# An antibody Fv against a Humidesulfovibrio DUF4911 protein

Target, a DUF4911 domain-containing protein from Humidesulfovibrio, or possibly one domain of it: MRSVRMYVRLPRAQVALFRFLLEACEGLALFTSLGSDADGREVLCLRCAPGAEAELRAFLSRARGECGAEMLGCGERCAAPARR

Starting Fv: VH: DVQLQESGPSLVKPSQTLSLTCSVTGDSISSRSWSWIRKFPGNRLEYMGYVDYDGGSGYNPSLKSRISITRDTSKNQYYLDLNSVTTEDTATYYCANGATSYWGQGTLVTVSA VL: DIVLTQSPATLSVTPGNSVSLSCRASQSIGSFLHWYQQKSHESPRLLIKAASTRLSGIPSRFSGSGSGTDFTLSINSVETEDFGMYFCQQIYSIHFTFGGGTKLEIK

Co-folded model of the target and the binder:
């Protein structure tokens, strides 16, 4: 089984907090920024092992409240954020 | 392999600033977050704060405006400054990565007149 | 702040016997809890992440369980090298508080 990918969007100012919280979960997921839009929101790609998917979803539920992280749907995953 | 090493004075007088350095090898400090933790006599651990990959910091509210955590990416080091210390700040100070899965050896700092 | 209460404060055990160490959180933290071991004159070592996931190189006699507010570290057939301090840490919200610790000592 290949890695699971999830895409999230959040205010750019909250990205450092999001990364810190994810790092604290020790090896839960790989973190890649796909860029920021003109409205100061950033899109991130998270990759985890298939067995960690439930844990990653729990993390993202917490991160929605802590960081304003919003999971993106399929159409949103296919669209790159606007570049500045 | 990532290694962390604390350095600084072992004795600080009350009201002075406690300043410690963490030297990191085996990883770039700009690629992740880094933490300071201390252990008091009696084995109580306290998370003090962190510096993130952008150089921003977050601090334990119990330390209020007394604490500063900064970094120097050119030296691959990050720092703890704790102002206005009292004898209650006597502890072993550890640096660690953001996940607190890699810890330095710890350095005992005694605050005494 | 999220308070973690560890019990017992001291646990005396004969090598070969099994023990369970408790950590209770003041609010639900899901599975966002780490377990550490600290032997005399050493730095803490991360044993268990995310309540139940053993790190590489940690002996299989260590296991973690629980979620929400009640967490347990179990050591099956304690060995002499296992004596020392054990701490839980919440990684649910910033300033990742630690429990007060359990001292595991020889009976």
């Amino acid at each position: 089984m290949r890695s699971v990918r999830m895409y999230v969007r959040l205010p750019r100012a909250q990205v450092a907090l999001f990364r810190f919280l994810l790092e604290a979960c020790e090896g839960l997921a790989l973190f890649t920024s796909l860029g920021s839009d003109a409205d100061g929101r950033e899109v991130l790609c998270l990759r985890c092992a298939p067995g960690a998917e439930a844990e990653l979803r729990a993390f993202l539920s917490r991160a929605r409240g802590e960081c304003g992280a919003e999971m993106l749907g399929c159409g949103e995953r296919c669209a790159a954020p606007a570049r500045r | 392999d990532v290694q962390l090493q604390e350095s600084g004075p072992s004795l600080v007088k009350p009201s002075q600033t406690l300043s410690l350095t963490c030297s990191v090898t085996g990883d770039s400090i700009s690629s992740r977050s880094w933490s300071w933790i201390r252990k008091f006599p009696g084995n109580r651990l306290e998370y003090m704060g962190y510096v993130d990959y952008d150089g921003g910091s977050g601090y334990n509210p119990s330390l209020k405006s007394r604490i500063s955590i900064t970094r120097d990416t050119s030296k691959n080091q990050y720092y703890l400054d704790l102002n206005s210390v009292t004898t209650e700040d006597t502890a072993t100070y550890y640096c660690a990565n953001g996940a607190t899965s890699y810890w330095g050896q710890g350095t005992l700092v005694t605050v005494s007149a | 702040d999220i308070v973690l209460t560890q019990s017992p404060a001291t646990l005396s055990v004969t090598p070969g016997n099994s023990v369970s160490l408790s950590c209770r959180a003041s609010q639900s933290i899901g599975s966002f809890l780490h377990w550490y071991q600290q032997k005399s004159h050493e730095s803490p070592r991360l044993l268990i992440k995310a309540a139940s996931t053993r790190l590489s190189g940690i002996p299989s006699r260590f296991s973690g369980s629980g979620s929400g507010t009640d967490f347990t570290l179990s050591i099956n057939s304690v060995e002499t090298e296992d004596f020392g301090m054990y701490f839980c840490q919440q990684i649910y919200s910033i300033h990742f508080t630690f429990g007060g610790g359990t001292k595991l000592e020889i009976k």

The site comprised a helical stretch from Val15 to Cys25, the loop from Glu26 to Leu28, and a helical face bearing Glu55, Ala58, Phe59 and Arg62. Initially, VH lay against Ala16, Arg19 and Glu23, VL reached Ala24, Cys25 and the Arg62 helix, and both met Phe20 and Glu26. Binder residues are marked VH or VL and numbered sequentially along each chain; unmarked residues belong to the target.

All structures and binding effects here were computed, not measured, and may be mistaken.

## Around Ala16 and Phe20

The first trial put phenylalanine in place of VH Tyr53 and VL His34, and tryptophan in place of VL Phe96. The set was predicted to be very harmful. No reliable complex emerged, so explanations remained tentative: phenylalanine could not reproduce the histidine's hydrogen bond to the Ala24 backbone, and tryptophan may have crowded Phe20, Leu21 and Ala24.

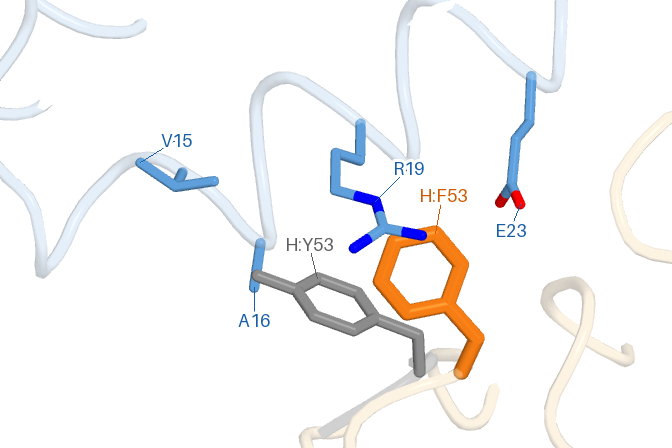
Phenylalanine in place of VH Tyr53, overlaid on the earlier pose near Val15, Ala16, Arg19 and Glu23, with the old side chain gray, the new one orange and target residues blue. Here and below, any dashes link polar atoms that lie close in one sampled model; some don't hold up in repeat predictions, and the text doesn't count them.

The second trial placed methionine at VH Ser33, isoleucine at VH Tyr50 and tyrosine at VH Gly98. This too was predicted to do great harm, and the binding mode became uncertain. The serine had hydrogen-bonded to Glu23, and all three original residues had bordered Phe20. Losing the serine hydroxyl or forcing a ring into glycine's space could have been responsible.

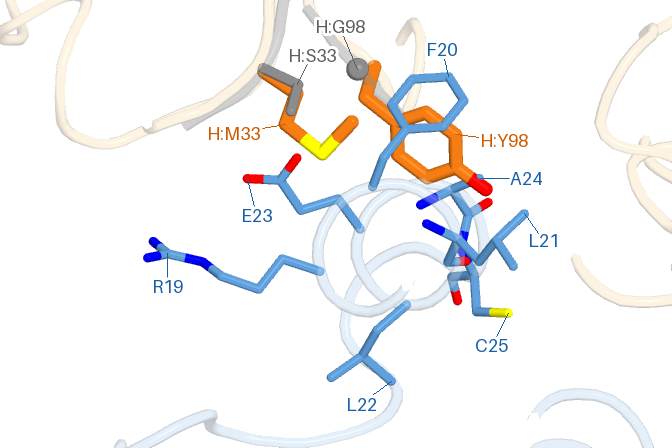
Methionine at VH Ser33 and tyrosine at VH Gly98, overlaid on the earlier pose beside Phe20, Glu23 and Ala24.

Alanine in place of VL Ile94, the third trial, was predicted to be harmless, with no clear gain, and was not kept. Isoleucine had only grazed Leu17 and Leu21, and alanine grazed Phe20 and Leu21, so the larger side chain apparently contributed little.

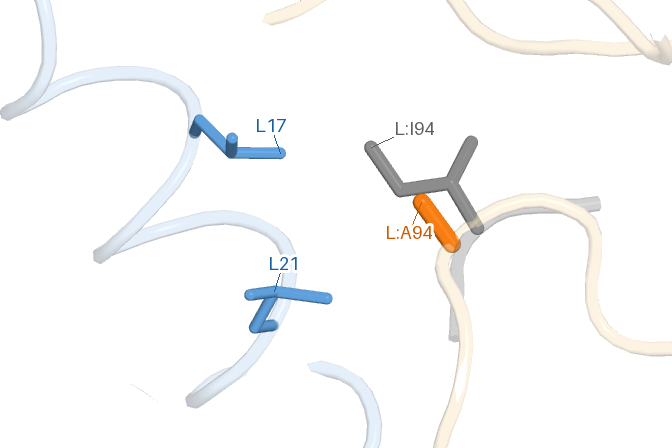
Alanine in place of VL Ile94, near Leu17 and Leu21.

The fourth trial combined alanine in place of VH Ser33, glycine in place of VH Ala99 and leucine in place of VL Phe96. The prediction was of severe harm, with no dependable pose. Each replacement trimmed a contacting side chain: the hydroxyl near Glu23, the methyl against Glu26 and the ring beside Phe20. Their effects could not be separated.

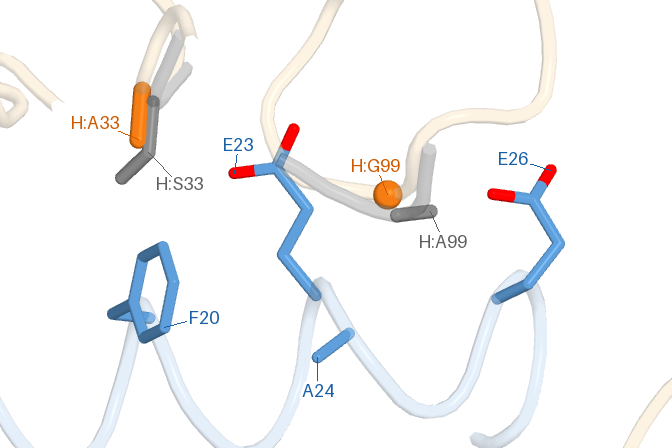
Alanine at VH Ser33 and glycine at VH Ala99, with Phe20, Glu23, Ala24 and Glu26.

In the fifth trial, phenylalanine in place of VH Tyr53, asparagine in place of VH Asp54 and alanine in place of VL Ile94 were together predicted to be helpful, and this became the working design. The ring still rested against Ala16 and Arg19, the asparagine remained marginal to Ala16, and the alanine made no lasting contact. Since the VL replacement had been neutral alone, the VH pair probably mattered, though the contacts did not show how.

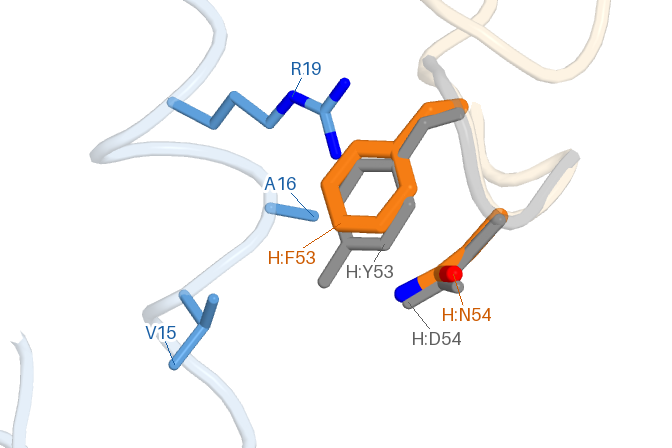
Phenylalanine at VH Tyr53 and asparagine at VH Asp54, beside Val15, Ala16 and Arg19.

The sixth trial brought tryptophan in place of both VH Asp52 and VL Ile91, with glutamine in place of VH Phe53. It was predicted to be highly harmful and yielded no trustworthy complex. The aspartate had sat against Ala16, and the isoleucine against Ala24 and Cys25. Such close approaches may have left no room for indole rings, while glutamine removed the aromatic cover from Ala16 and Arg19.

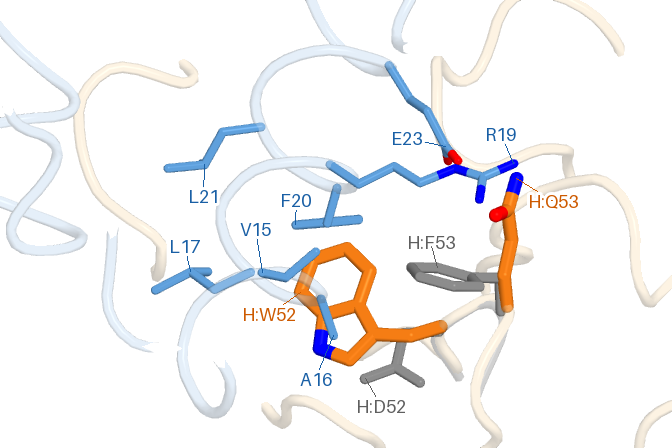
Tryptophan at VH Asp52 and glutamine at VH Phe53, overlaid on the earlier pose near Ala16, Arg19 and Phe20.

## The Glu26 loop and the Arg62 helix

For the seventh trial, glutamine went in place of VL Lys49, tyrosine in place of VL Ala50 and phenylalanine in place of VL Tyr92. Substantial harm was predicted. The new tyrosine hydrogen-bonded to the backbone of Cys25 and Glu26, and the phenylalanine preserved the Arg62 contacts. Glutamine, however, lost the lysine's hold on Glu26, and VH Asp52 left Ala16. Removing a positive charge beside an acidic loop was a plausible cause.

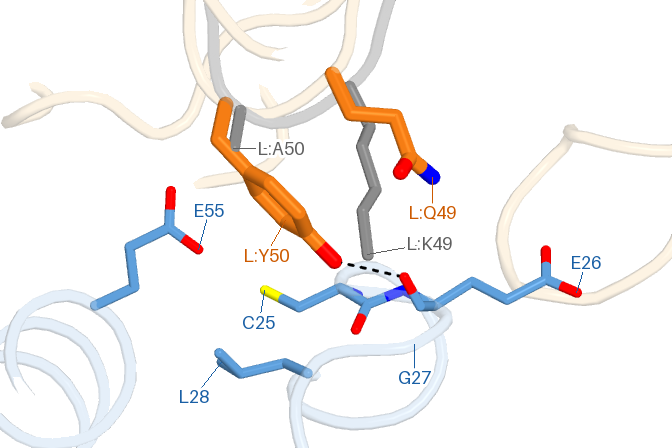
Tyrosine at VL Ala50 and glutamine at VL Lys49, near Cys25, Glu26 and Glu55.

The eighth trial, alanine in place of VL Phe32, was predicted to be harmless but no improvement, and was set aside. The ring had covered Cys25, Ala58, Phe59 and Arg62, whereas alanine merely brushed Arg62. Backbone hydrogen bonds from VL Ile91 and VL Tyr92 to Arg62 also vanished. The contacts did not explain why so much could be spared.

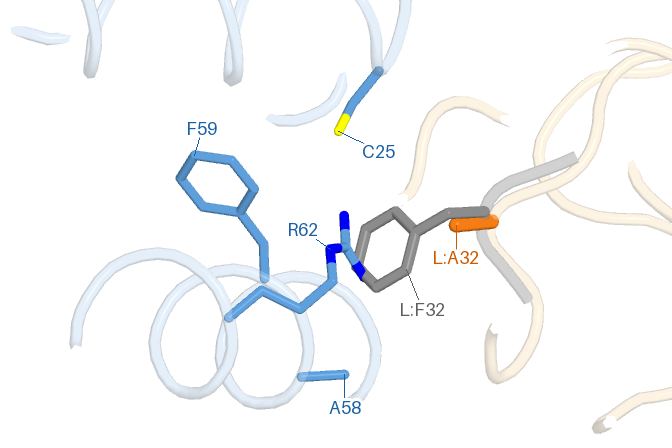
Alanine in place of VL Phe32, facing Cys25, Ala58, Phe59 and Arg62.

Valine in place of VL Phe32, lysine in place of VL Ile91 and tyrosine in place of VL Phe96 made up the ninth trial, which was predicted to be very harmful. The pose could not be established. Because the VL Phe32 ring had been dispensable, suspicion fell more on the charge introduced near Ala24 and Cys25, or the hydroxyl near Phe20 and Leu21.

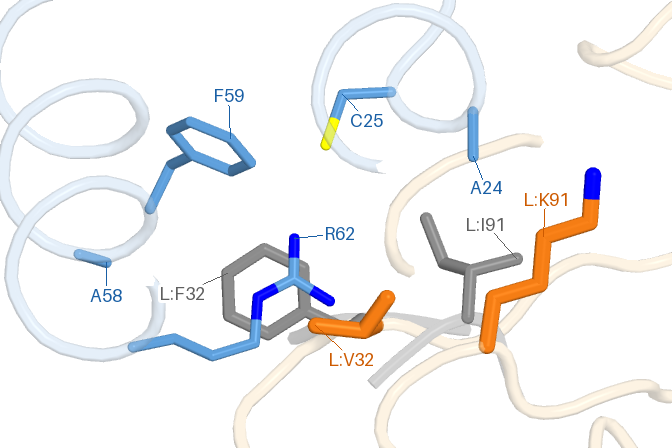
Valine at VL Phe32 and lysine at VL Ile91, overlaid on the earlier pose near Ala24, Cys25 and Arg62.

Arginine in place of VL Ala50 was predicted to be helpful in the tenth trial and joined the working design. Alanine had scarcely reached Glu55. Arginine formed a salt bridge with it, hydrogen-bonded to the backbone of Cys25 and Glu26, and lay against Cys25 and Leu28. VL Lys49 gained a salt bridge to Glu26, while VH Ser101 lost its hydrogen bond there. A long, cationic hydrogen-bond donor appeared well suited to spanning the loop carbonyls and the helix's carboxylate.

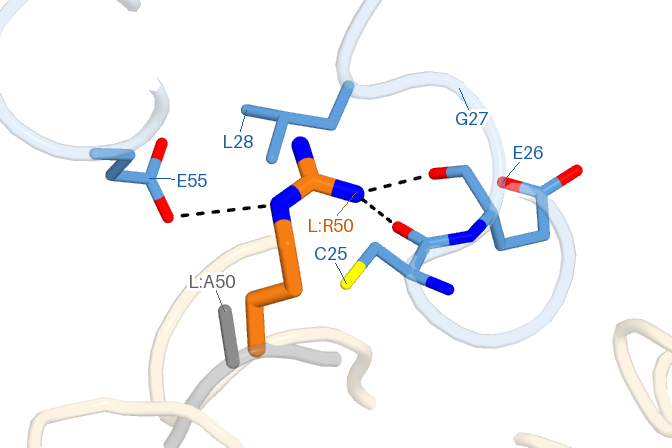
Arginine in place of VL Ala50, with Cys25, Glu26, Leu28 and Glu55.

The eleventh trial put arginine in place of VL Ser93, was predicted to make no real difference, and was not retained. Serine had skirted Arg62 and Glu66, and arginine made a salt bridge to Glu66. At the edge of the site, competition from water may have offset that attraction.

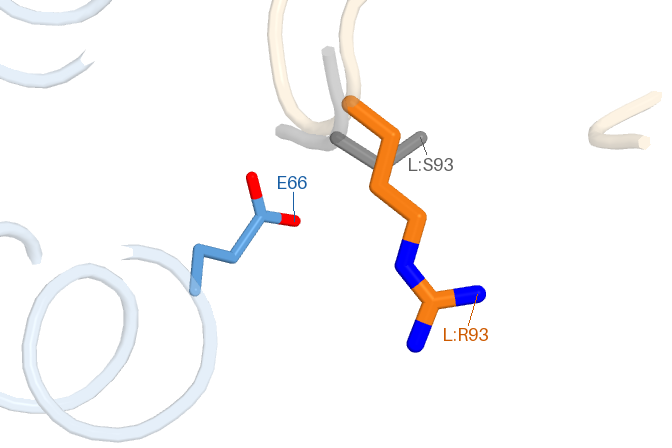
Arginine in place of VL Ser93, beside Glu66.

## The Arg19 flank and the acidic patch

The twelfth trial introduced arginine in place of VH Ser31, threonine in place of VH Asp52 and alanine in place of VL Arg50. The combination was predicted to be harmful. The VH positions kept their backbone hydrogen bond to Arg19 and their contact with Ala16, respectively. Alanine gave up the network around Glu55, and VL Lys49 lost its salt bridge. These losses probably outweighed the restored bond from VH Ser101 to Glu26.

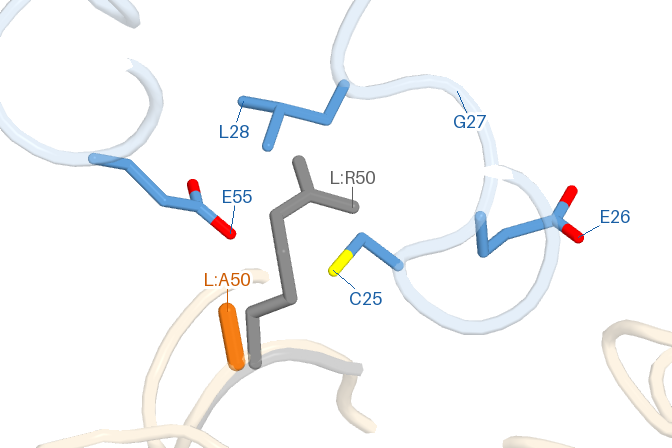
Alanine in place of VL Arg50, near Cys25, Glu26, Leu28 and Glu55.

With aspartate in place of VH Ser31, histidine in place of VH Ser101 and tyrosine in place of VL Lys49, the thirteenth trial was predicted to be harmful. The backbone bond to Arg19 persisted, histidine hydrogen-bonded to Glu26, and VH Phe53 reached Val15. Tyrosine still touched Glu26 but lacked the lysine's salt bridge and backbone hydrogen bond, the likeliest cost.

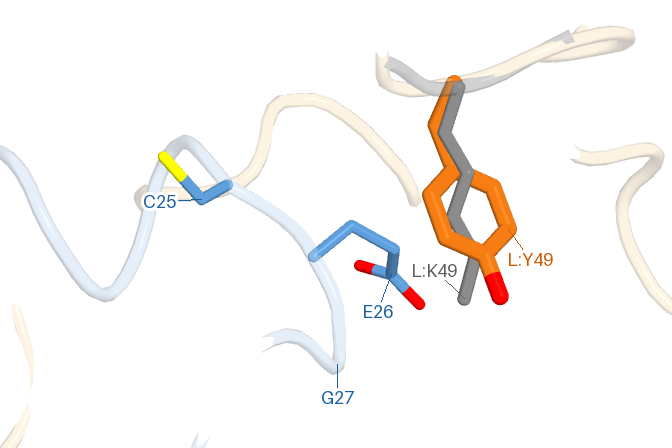
Tyrosine in place of VL Lys49, beside Cys25, Glu26 and Gly27.

In the fourteenth trial, threonine stood in place of VH Ser30, alanine in place of VL Arg50 and valine in place of VL Ala94. Harm was again predicted. The threonine, like the serine, stayed clear of the target, and valine touched it only lightly. As in the twelfth trial, the salt bridges to Glu55 and Glu26 disappeared, pointing to the missing arginine.

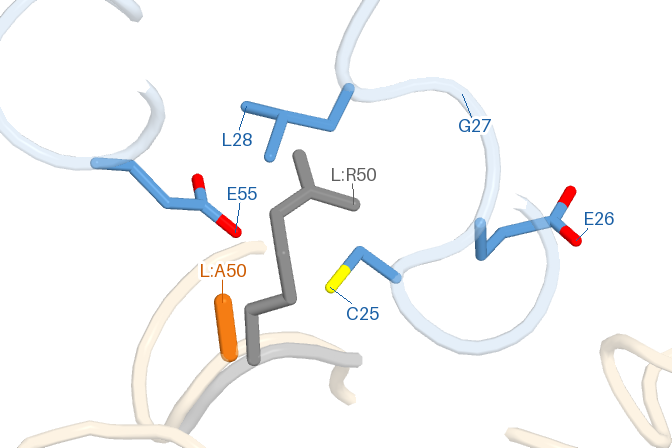
Alanine in place of VL Arg50, facing the Glu26 loop and Glu55.

## The CDR3 loops and their neighbors

The fifteenth trial combined glycine in place of VH Ala99, arginine in place of VH Ser101 and leucine in place of VL Phe96. The set was predicted to be helpful and was carried into the working design. Glycine loosened its contact with Glu26 while arginine settled against that residue, although VL Lys49 lost its salt bridge. Leucine held Phe20 but released Leu21 and Ala24; VL Ala94 closed on Phe20, and VH Phe53 on Val15.

Added positive charge near Glu26 may have helped, but no replacement was isolated. The glycine and leucine had also appeared in the fourth trial, which cast suspicion on its replacement of VH Ser33, though the backgrounds differed.

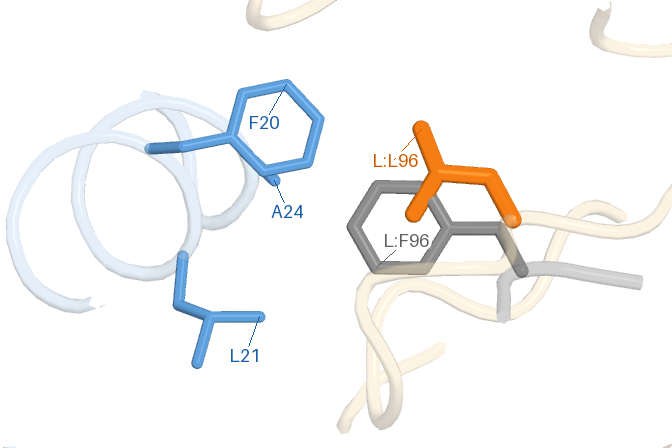
Leucine in place of VL Phe96, with Phe20, Leu21 and Ala24.

Aspartate in place of VL Phe32, asparagine in place of VL Arg50 and proline in place of VL Ala94 were predicted to be strongly harmful in the sixteenth trial. Aspartate exchanged nonpolar contacts for a salt bridge to Arg62, and proline met Leu17 and Leu21 rather than Phe20. Asparagine hydrogen-bonded to Glu55 and the Cys25 backbone but lacked arginine's charge and its reach to Leu28. The new contacts apparently could not compensate.

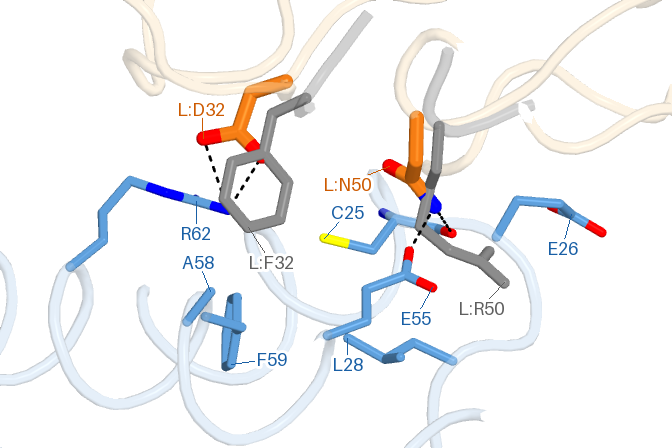
Asparagine at VL Arg50 and aspartate at VL Phe32, near Cys25, Glu55, Phe59 and Arg62.

The seventeenth trial set aspartate in place of VH Gly98, glutamate in place of VL Lys49 and lysine in place of VL Ile91. Its predicted effect was very harmful. Aspartate brought a negative charge close to Glu23 and Glu26, glutamate nearly lost touch with Glu26, and lysine kept Ala24 but lost Cys25 and Arg62. Hydrogen bonds from VH Ser33 to Glu23 and VL His34 to Ala24 also broke. Repulsion probably contributed.

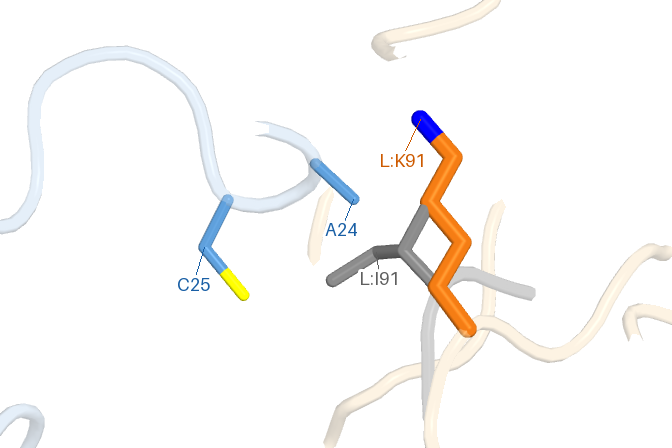
Lysine in place of VL Ile91, beside Ala24 and Cys25.

## The whole interface

The best design came from the fifteenth trial and was predicted to bind far better than the start, with a confidently modelled interface. It carried the replacements of the fifth, tenth and fifteenth trials.

Final Fv: VH: DVQLQESGPSLVKPSQTLSLTCSVTGDSISSRSWSWIRKFPGNRLEYMGYVDFNGGSGYNPSLKSRISITRDTSKNQYYLDLNSVTTEDTATYYCANGGTRYWGQGTLVTVSA VL: DIVLTQSPATLSVTPGNSVSLSCRASQSIGSFLHWYQQKSHESPRLLIKRASTRLSGIPSRFSGSGSGTDFTLSINSVETEDFGMYFCQQIYSAHLTFGGGTKLEIK

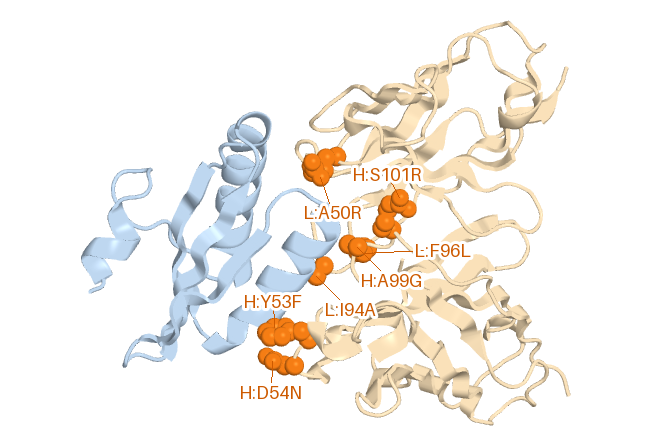
The final complex, with the target pale blue, the binder pale orange and side chains that differ from the start as orange spheres.

The predictions favored positive charge facing Glu26 and Glu55. The clearest case was VL Arg50, which reached both the loop backbone and Glu55. VL Lys49 and VH Arg101 were supported only by combined replacements. Along the first helix, the favored design covered Phe20 with aromatic and aliphatic groups from VH Tyr47, VH Tyr50, VL Ala94 and VL Leu96, and laid VH Phe53 over Val15, Ala16 and Arg19. It kept hydrogen-bonding side chains at VH Ser33 and VL His34, and nonpolar VL Ile91 against Ala24 and Cys25. The VL Phe32 ring and a salt bridge to Glu66 appeared optional.

On the evidence of combined replacements, the predictions argued against acidic groups near Glu23 and Glu26, loss of the positive charge at VL positions 49 and 50, bulk at VH positions 52 and 98, and a charged or oversized side chain at VL position 91.